# Substitutions in a nanobody directed at a cytoplasmic protein from Gammaproteobacteria

The target is a cytoplasmic protein from Gammaproteobacteria.

Target sequence: MSWTLEDLQALIDSRRGWEVDSVDSGTLIINNSEDSLIAYLTVSEQQIVVESILFPEQNVHDVDALNREILQTHKLIPLTNIGVNRVDEVNYYVAYGALSSQAKDKSIIIEIATLFRNAETFIDMYNHHLAY

Starting nanobody, numbered sequentially along the chain: QVQLVESGGGLVQPGGSLRLSCAASGFLISAAEIGWYRQAPGKQRELVARFDRQRRTNYADSVKGRFTISGDNAKNTVYLQMNSLKPEDTAVYYCNAAVIVSLTNSETTDYWGQGTQVTVSS

Backbone model:
């Protein structure tokens, strides 16, 4: 039994402190009202993916050095990973988690809540690579 | 919910100054293309000033040297400083943002504020 976007929206909308909005083509935008963090949730036949933007690549002083450190250290932070997405000619570092599309509702809530906390942790961990 | 709320408009004499604010919620301005458009009565809406996602600025020729766009990421707010105002600057000024709505699909959507009136007259 796989989650539908409608059922996911209802689940997430029941949570205090989060506002959820759907967009065309199967994406939920989840706003954490307490700290203005945003997560993007998509669902496919196989998985639920939740993502939050950390920072753009152009803010990074030495991309190769950062990428090496990320690969060595991001797995130390539970439930959340780091990847890169390109939008409109900008590469963004993103924190993300992936669950089975058959995950239990409690696991989905934990993953989203953990993503919001871990995004801040990742920004702090890698801040010394950022150049303004 | 994504919202853009403009403020700071008003009536001003030619040669005067105004500062417009666009307070954003539901997204981070640092990850959006965001800026200002204006529409005078009977005219098409036109670009005034805009940040792209690489924080490069684009200004309409008619406002270069007089208007400055800036941002404050901590307040999630974009400003338009308007100096040396002319009667032809009279318009409703709108904030617009191209907001990321899907990282997976690399998708953006445009959102508009309600607008703030700027009137320049003697």

Every gain, loss and neutral result below, like every structure, is computed rather than measured.

## 1. Positions 31 and 104

The predicted effect of A to F at position 31 and T to R at position 104 on binding is favorable. Binder A31 only grazes target I53 and Y92, whereas the larger F31 rests against I53. Binder R104 gives up the threonine's hydrogen bond to target E51 and makes only light contacts. The added hydrophobic packing is a plausible cause, although neither substitution is tested alone. This variant replaces the starting design as the baseline.

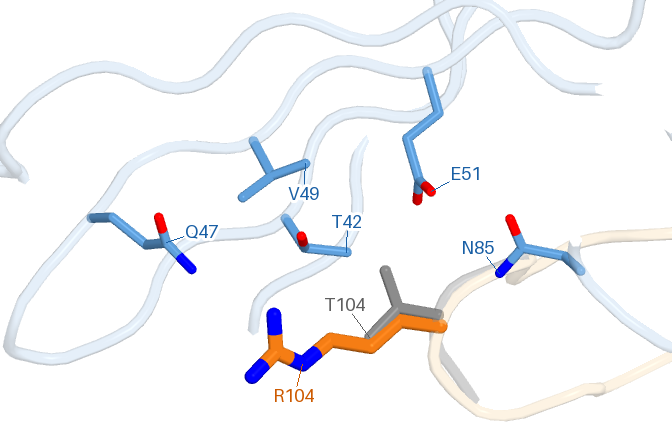
T to R at position 104 near target T42, Q47, V49, E51 and N85, with the old side chain gray, the new one orange and target residues blue. Only one of the repeated predictions is pictured each time, with dashes for its possible hydrogen bonds; the text goes by what most predictions agree on, which may be fewer bonds.

## 2. Positions 30, 54, 98 and 111

Combining S to E at position 30, Q to K at 54, A to N at 98 and Y to F at 111 is likely beneficial for binding relative to the baseline. Binder K54 turns a marginal contact with target V90 into packing, perhaps through its long aliphatic stem. Binder N98 and F111 now brush target D88 and V23, respectively, while position 30 stays out of steady contact. Binder L28 also settles against target I38. The credit cannot be divided, and all four substitutions are carried forward.

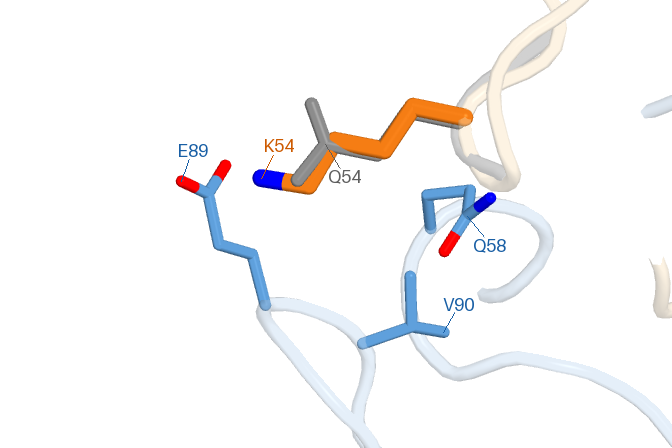
Q to K at position 54, with target Q58, E89 and V90.

## 3. Positions 31 and 100

This variant carries F to I at position 31 and I to E at position 100, and is predicted to underperform the baseline by a wide margin. In the baseline, binder F31 lies against target I53 and Y92. Binder I100 sits among target Y40, V87 and Y92, with a backbone hydrogen bond to Y40. The variant cannot be placed reliably on the target, so its contacts are unknown, but burying a carboxylate in this nonpolar patch is probably costly. The baseline stands.

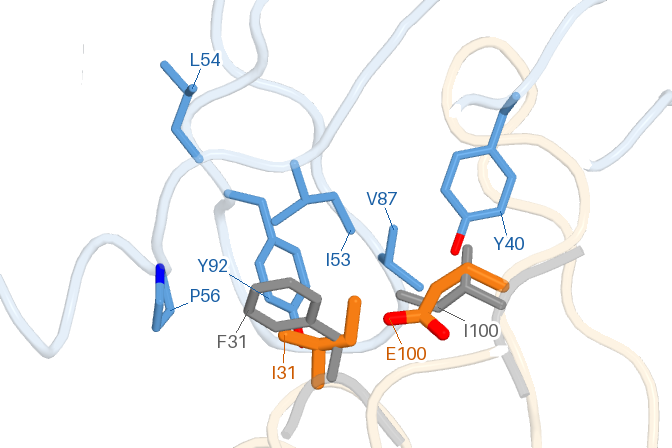
I to E at position 100 and F to I at 31, with target Y40, I53, V87 and Y92.

## 4. Positions 103, 107 and 111

The binder bearing L to D at position 103, E to Q at 107 and F to M at 111 is expected to engage the target far less tightly than the baseline does. Binder L103 fills a site formed by target Y40, E51, I53, N85 and V94. Aspartate hydrogen-bonds to N85, but loses Y40 and brings its negative charge close to E51. That repulsion may dominate, since the other two positions make only faint contacts to begin with. None of the substitutions is kept.

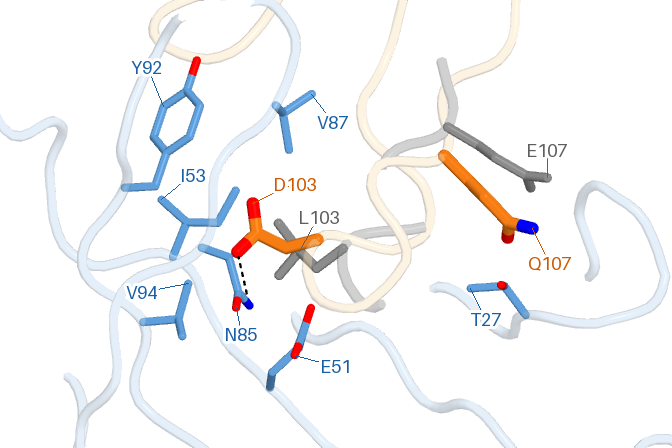
L to D at position 103 and E to Q at 107, with target T27, E51, I53, N85 and V94.

## 5. Positions 31, 103 and 111

Introducing F to Y at position 31, L to Q at 103 and F to W at 111 sharply lowers predicted affinity. Binder Y31 adds contact with target P56 and a hydrogen bond to the backbone of target L54, while W111 finds no steady partner. Binder Q103 hydrogen-bonds to target N85 but loses V94, and binder L28 and I100 lose packing too. Even an uncharged polar group may replace leucine poorly here. The baseline is retained.

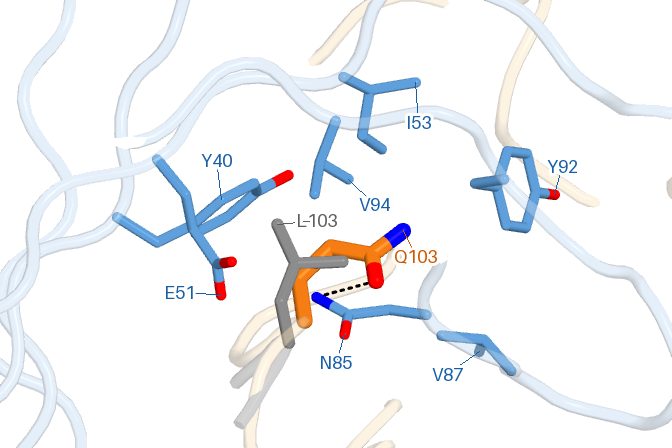
L to Q at position 103, with target Y40, E51, I53, N85 and V94.

## 6. Positions 28 and 104

The computed effect of L to D at position 28 and R to M at position 104 is roughly neutral. Binder D28 only skims target S36 and I38, where leucine lies firmly against I38. Binder M104 preserves the arginine's packing with target T42 and V49 and adds a backbone hydrogen bond to E51. Either the changes offset each other, or neither the leucine nor the arginine's charge matters much. Neither substitution is adopted.

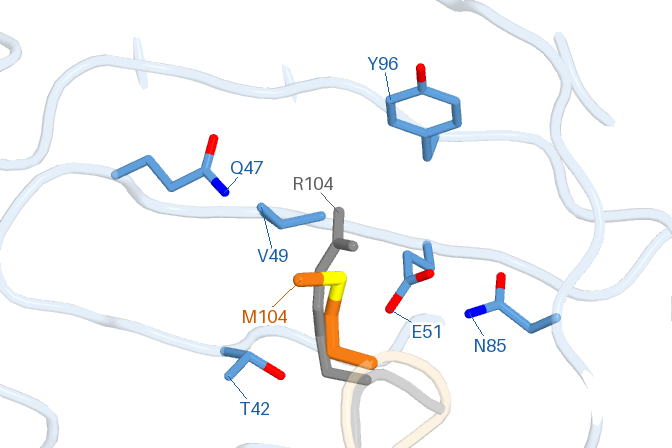
R to M at position 104, with target T42, V49 and E51.

## 7. Positions 31, 53, 100 and 101

Together, F to W at position 31, R to K at 53, I to V at 100 and V to K at 101 are likely very detrimental to binding. Binder W31 trades target Y92 for P56. Binder K53 keeps the salt bridge to target D88 but loses the backbone hydrogen bond to Q58. Binder V100 retains only packing with target Y40, and K101 holds target V23 but not I29. The losses are too widespread to blame on one substitution, and the variant is set aside.

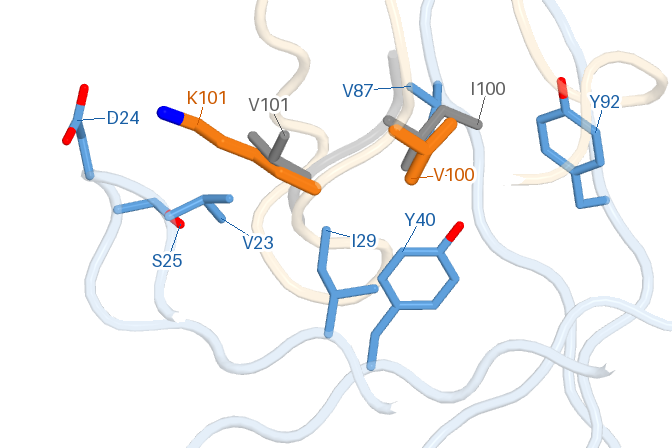
V to K at position 101 and I to V at 100, with target V23, I29, Y40, V87 and Y92.

## 8. Positions 53, 100 and 111

A variant carrying R to W at position 53, I to V at 100 and F to Y at 111 falls far below the baseline in modelled binding. Binder W53 leans on target E89 and V90 but forfeits the arginine's bonds to D88 and Q58. The shorter binder V100 no longer reaches target Y92, and Y111 has no stable contact. Both the missing salt bridge and the thinner packing could contribute. The baseline is unchanged.

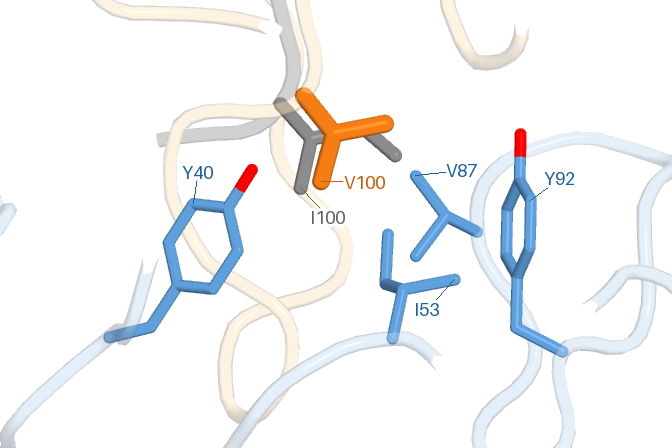
I to V at position 100, with target Y40, I53, V87 and Y92.

## 9. Positions 54, 104 and 106

The binder bearing K to Y at position 54, R to T at 104 and S to A at 106 is predicted to engage the target about as tightly as the baseline does. Binder Y54 keeps target V90, adds Q58 and hydrogen-bonds to the E89 backbone. Binder T104 loses target V49 but hydrogen-bonds to T42 and E51. Binder A106 exchanges a hydrogen bond to the target R86 backbone for packing with V87. The new polar bonds may merely repay the cost of displacing water, and nothing is carried forward.

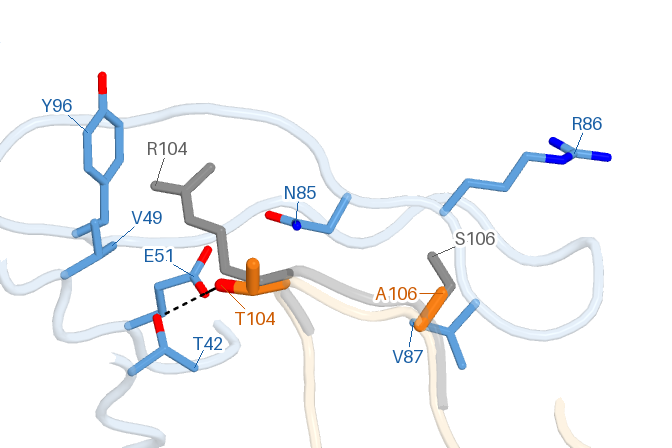
R to T at position 104 and S to A at 106, with target T42, E51, R86 and V87.

## 10. Positions 102, 103, 106 and 108

Introducing S to G at position 102, L to T at 103, S to G at 106 and T to L at 108 lowers computed affinity. The glycines remove hydrogen bonds to target T27 and R86 and may loosen the CDR3 loop. Binder T103 shifts from target I53, N85 and V94 toward L41, T42 and V49. Binder L108 gains packing with target V87 and D88, but binder R53 loses its salt bridge to D88. The baseline stays in place.

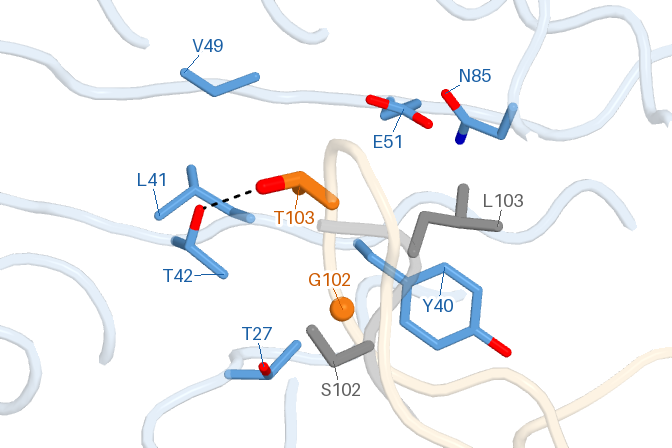
L to T at position 103 and S to G at 102, with target T27, Y40, T42, V49 and E51.

## 11. Positions 101, 102, 104 and 107

The predicted effect of V to I at position 101, S to A at 102, R to V at 104 and E to L at 107 is about neutral. Binder I101 keeps target V23 and I29 and, like binder L107, meets target S25. Binder A102 stays against target T27 without the serine's hydrogen bond, and V104 holds target T42 but not V49. These positions appear to tolerate aliphatic replacements that preserve most of the packing. The substitutions are not kept.

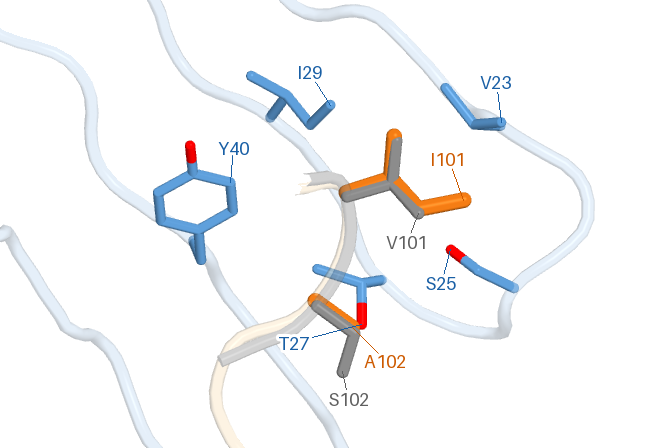
V to I at position 101 and S to A at 102, with target V23, S25, T27 and I29.

## 12. Positions 101 and 103

Pairing V to F at position 101 with L to Y at position 103 is likely, relative to the baseline, highly detrimental to binding. Binder F101 swaps target I29 for T27, while binder Y103 reaches target Y92 and keeps most of the leucine's partners. Nearby, binder I100 loses both its packing and its backbone hydrogen bond with target Y40, suggesting that the two rings push the loop out of position. The baseline stands.

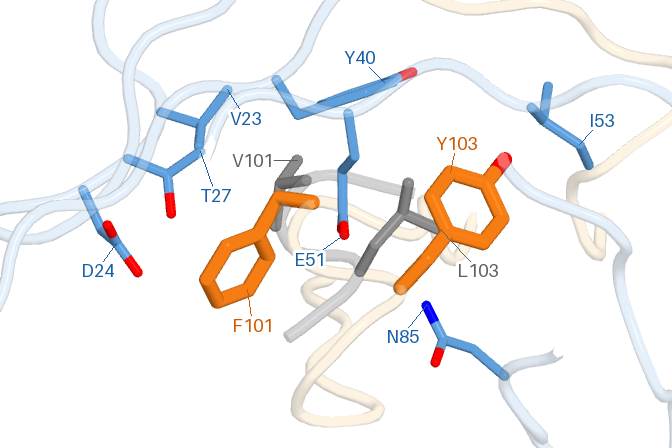
L to Y at position 103 and V to F at 101, with target V23, T27, Y40, I53 and N85.

## 13. Positions 28, 31, 106 and 111

With L to I at position 28, F to Y at 31, S to Y at 106 and F to L at 111, the binder is expected to underperform the baseline. Binder I28 and Y31 preserve the existing packing, and Y31 adds a hydrogen bond to the target L54 backbone. Binder Y106 replaces the serine's bond to target R86 with packing against V87, and L111 loses a faint contact with target V23. Alanine makes the same exchange at 106 in neutral variant 9, so the contacts do not clearly explain the decline. The variant is dropped.

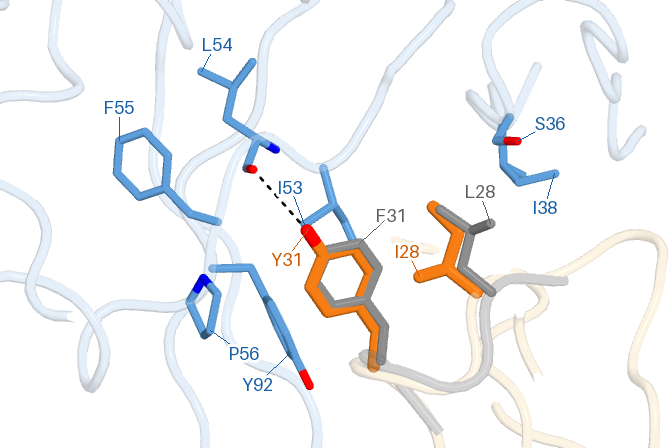
F to Y at position 31 and L to I at 28, with target I38, I53, L54 and Y92.

## 14. Positions 31 and 100

The binder bearing F to Y at position 31 and I to D at position 100 is predicted to engage the target much less tightly than the baseline does. No dependable bound arrangement emerges for comparing contacts. Binder Y31 permits one in variants 5 and 13, which points toward the aspartate. Like glutamate in variant 3, it puts a charge where isoleucine meets target Y40, V87 and Y92. Neither substitution is retained.

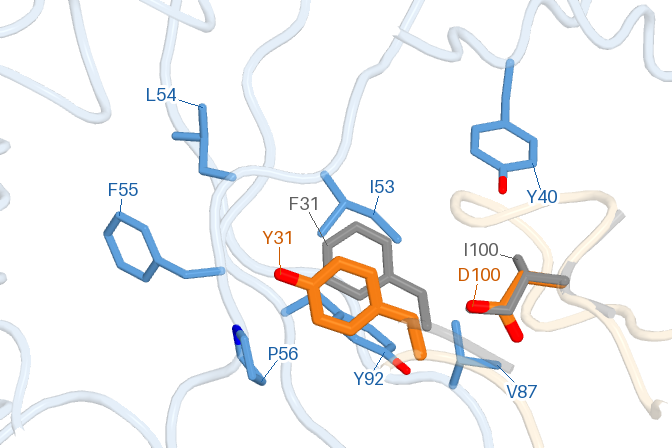
I to D at position 100 and F to Y at 31, with target Y40, I53, V87 and Y92.

## 15. Positions 28, 101 and 104

Introducing L to F at position 28, V to P at 101 and R to K at 104 greatly reduces modelled affinity. Binder F28 covers target S36 as well as I38. However, binder P101 loses target V23 and I29, and K104 leaves target T42 and V49 for a glancing contact with S44. Proline restricts the backbone and may distort CDR3, although its effect is not isolated. The baseline is unchanged.

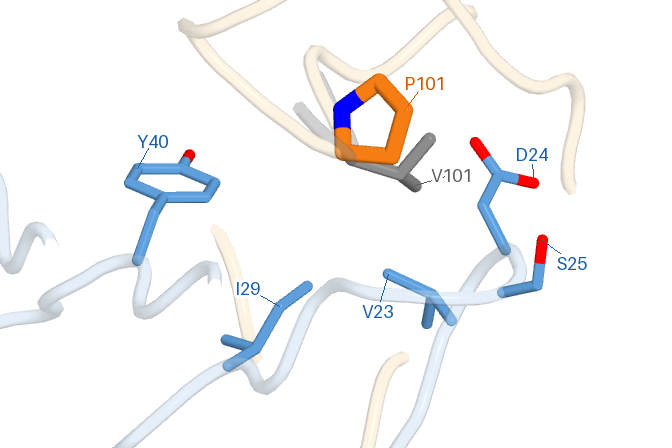
V to P at position 101, with target V23, D24, S25, I29 and Y40.

## 16. Positions 26, 27 and 103

The computed effect of G to A at position 26, F to Y at 27 and L to T at 103 is detrimental. Binder A26 loses the glycine's slight contacts, while Y27 gains packing with target S36 and I38. Binder T103 hydrogen-bonds to target E51 and N85 but no longer reaches Y40. As in variant 10, a small polar residue may fail to replace the leucine's hydrophobic bulk. None of the three is adopted.

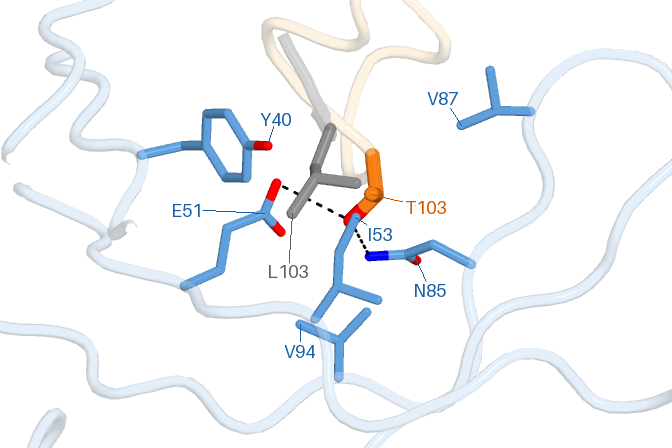
L to T at position 103, with target Y40, E51, I53, N85, V87 and V94.

## 17. Positions 28, 101 and 106

The combination of L to H at position 28, V to W at 101 and S to E at 106 is likely unfavorable for binding. Binder H28 leaves target I38 and hydrogen-bonds to the S36 backbone, while binder E106 touches target R86 without the serine's hydrogen bond. Binder W101 keeps target V23 and I29, but binder L103 loses target V94 and its backbone hydrogen bond to N85, possibly displaced by its larger neighbors. The baseline is retained.

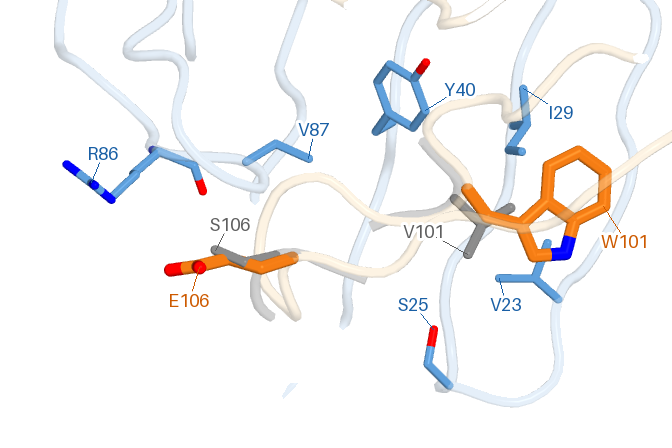
V to W at position 101 and S to E at 106, with target V23, I29, R86 and V87.

## 18. Positions 26, 32 and 107

This variant carries G to F at position 26, A to S at 32 and E to R at 107, and is predicted to outperform the baseline. Where binder G26 only grazes the surface, F26 spreads across target E19, V20, D21, I29 and N31. Binder E107 lightly touches target S25, whereas R107 lies against the acidic D24 and forms a salt bridge with it. Position 32 makes no steady contact either way. Added packing and charge complementarity are both plausible causes, and all three substitutions are kept.

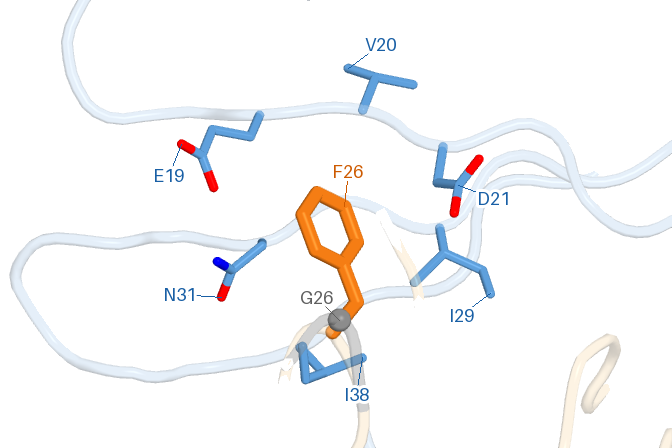
G to F at position 26, with target E19, V20, D21, I29 and N31.

## The best design and what the target favors

Variant 18, which also carries the substitutions of variants 1 and 2, is the best overall. It is predicted to bind far better than the starting design, with a confidently modelled interface.

Final sequence: QVQLVESGGGLVQPGGSLRLSCAASFFLIEFSEIGWYRQAPGKQRELVARFDRKRRTNYADSVKGRFTISGDNAKNTVYLQMNSLKPEDTAVYYCNANVIVSLRNSRTTDFWGQGTQVTVSS

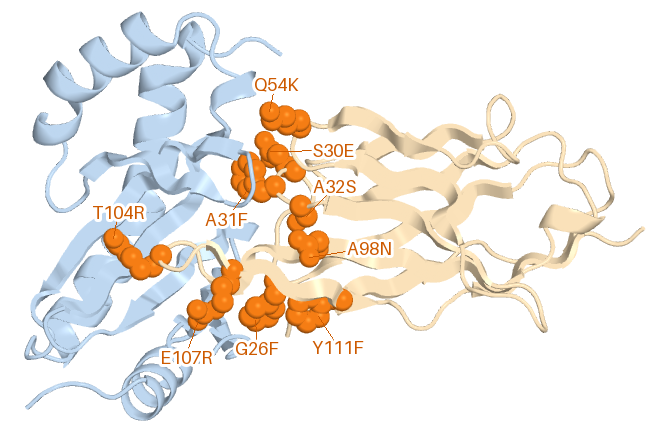
The whole final complex, with the target pale blue, the binder pale orange and side chains that differ from the start as orange spheres.

Because every variant combines substitutions, the preferences at single positions are inferred. The predictions favor an aliphatic CDR3 core: isoleucine at 100 against target Y40, V87 and Y92, valine or isoleucine at 101 against target V23 and I29, and leucine at 103 against target Y40, E51, I53 and V94. Around this core, they favor phenylalanine at binder positions 26 and 31 for packing, and arginine at 53 and 107 to pair with target D88 and D24, respectively. Binder positions 54 and 104 accept more varied side chains, and 106 does best with serine or alanine.

The predictions disfavor acidic or shorter residues at binder position 100, lysine, proline or aromatic rings at 101, and polar, acidic or aromatic replacements at 103, even when these add hydrogen bonds.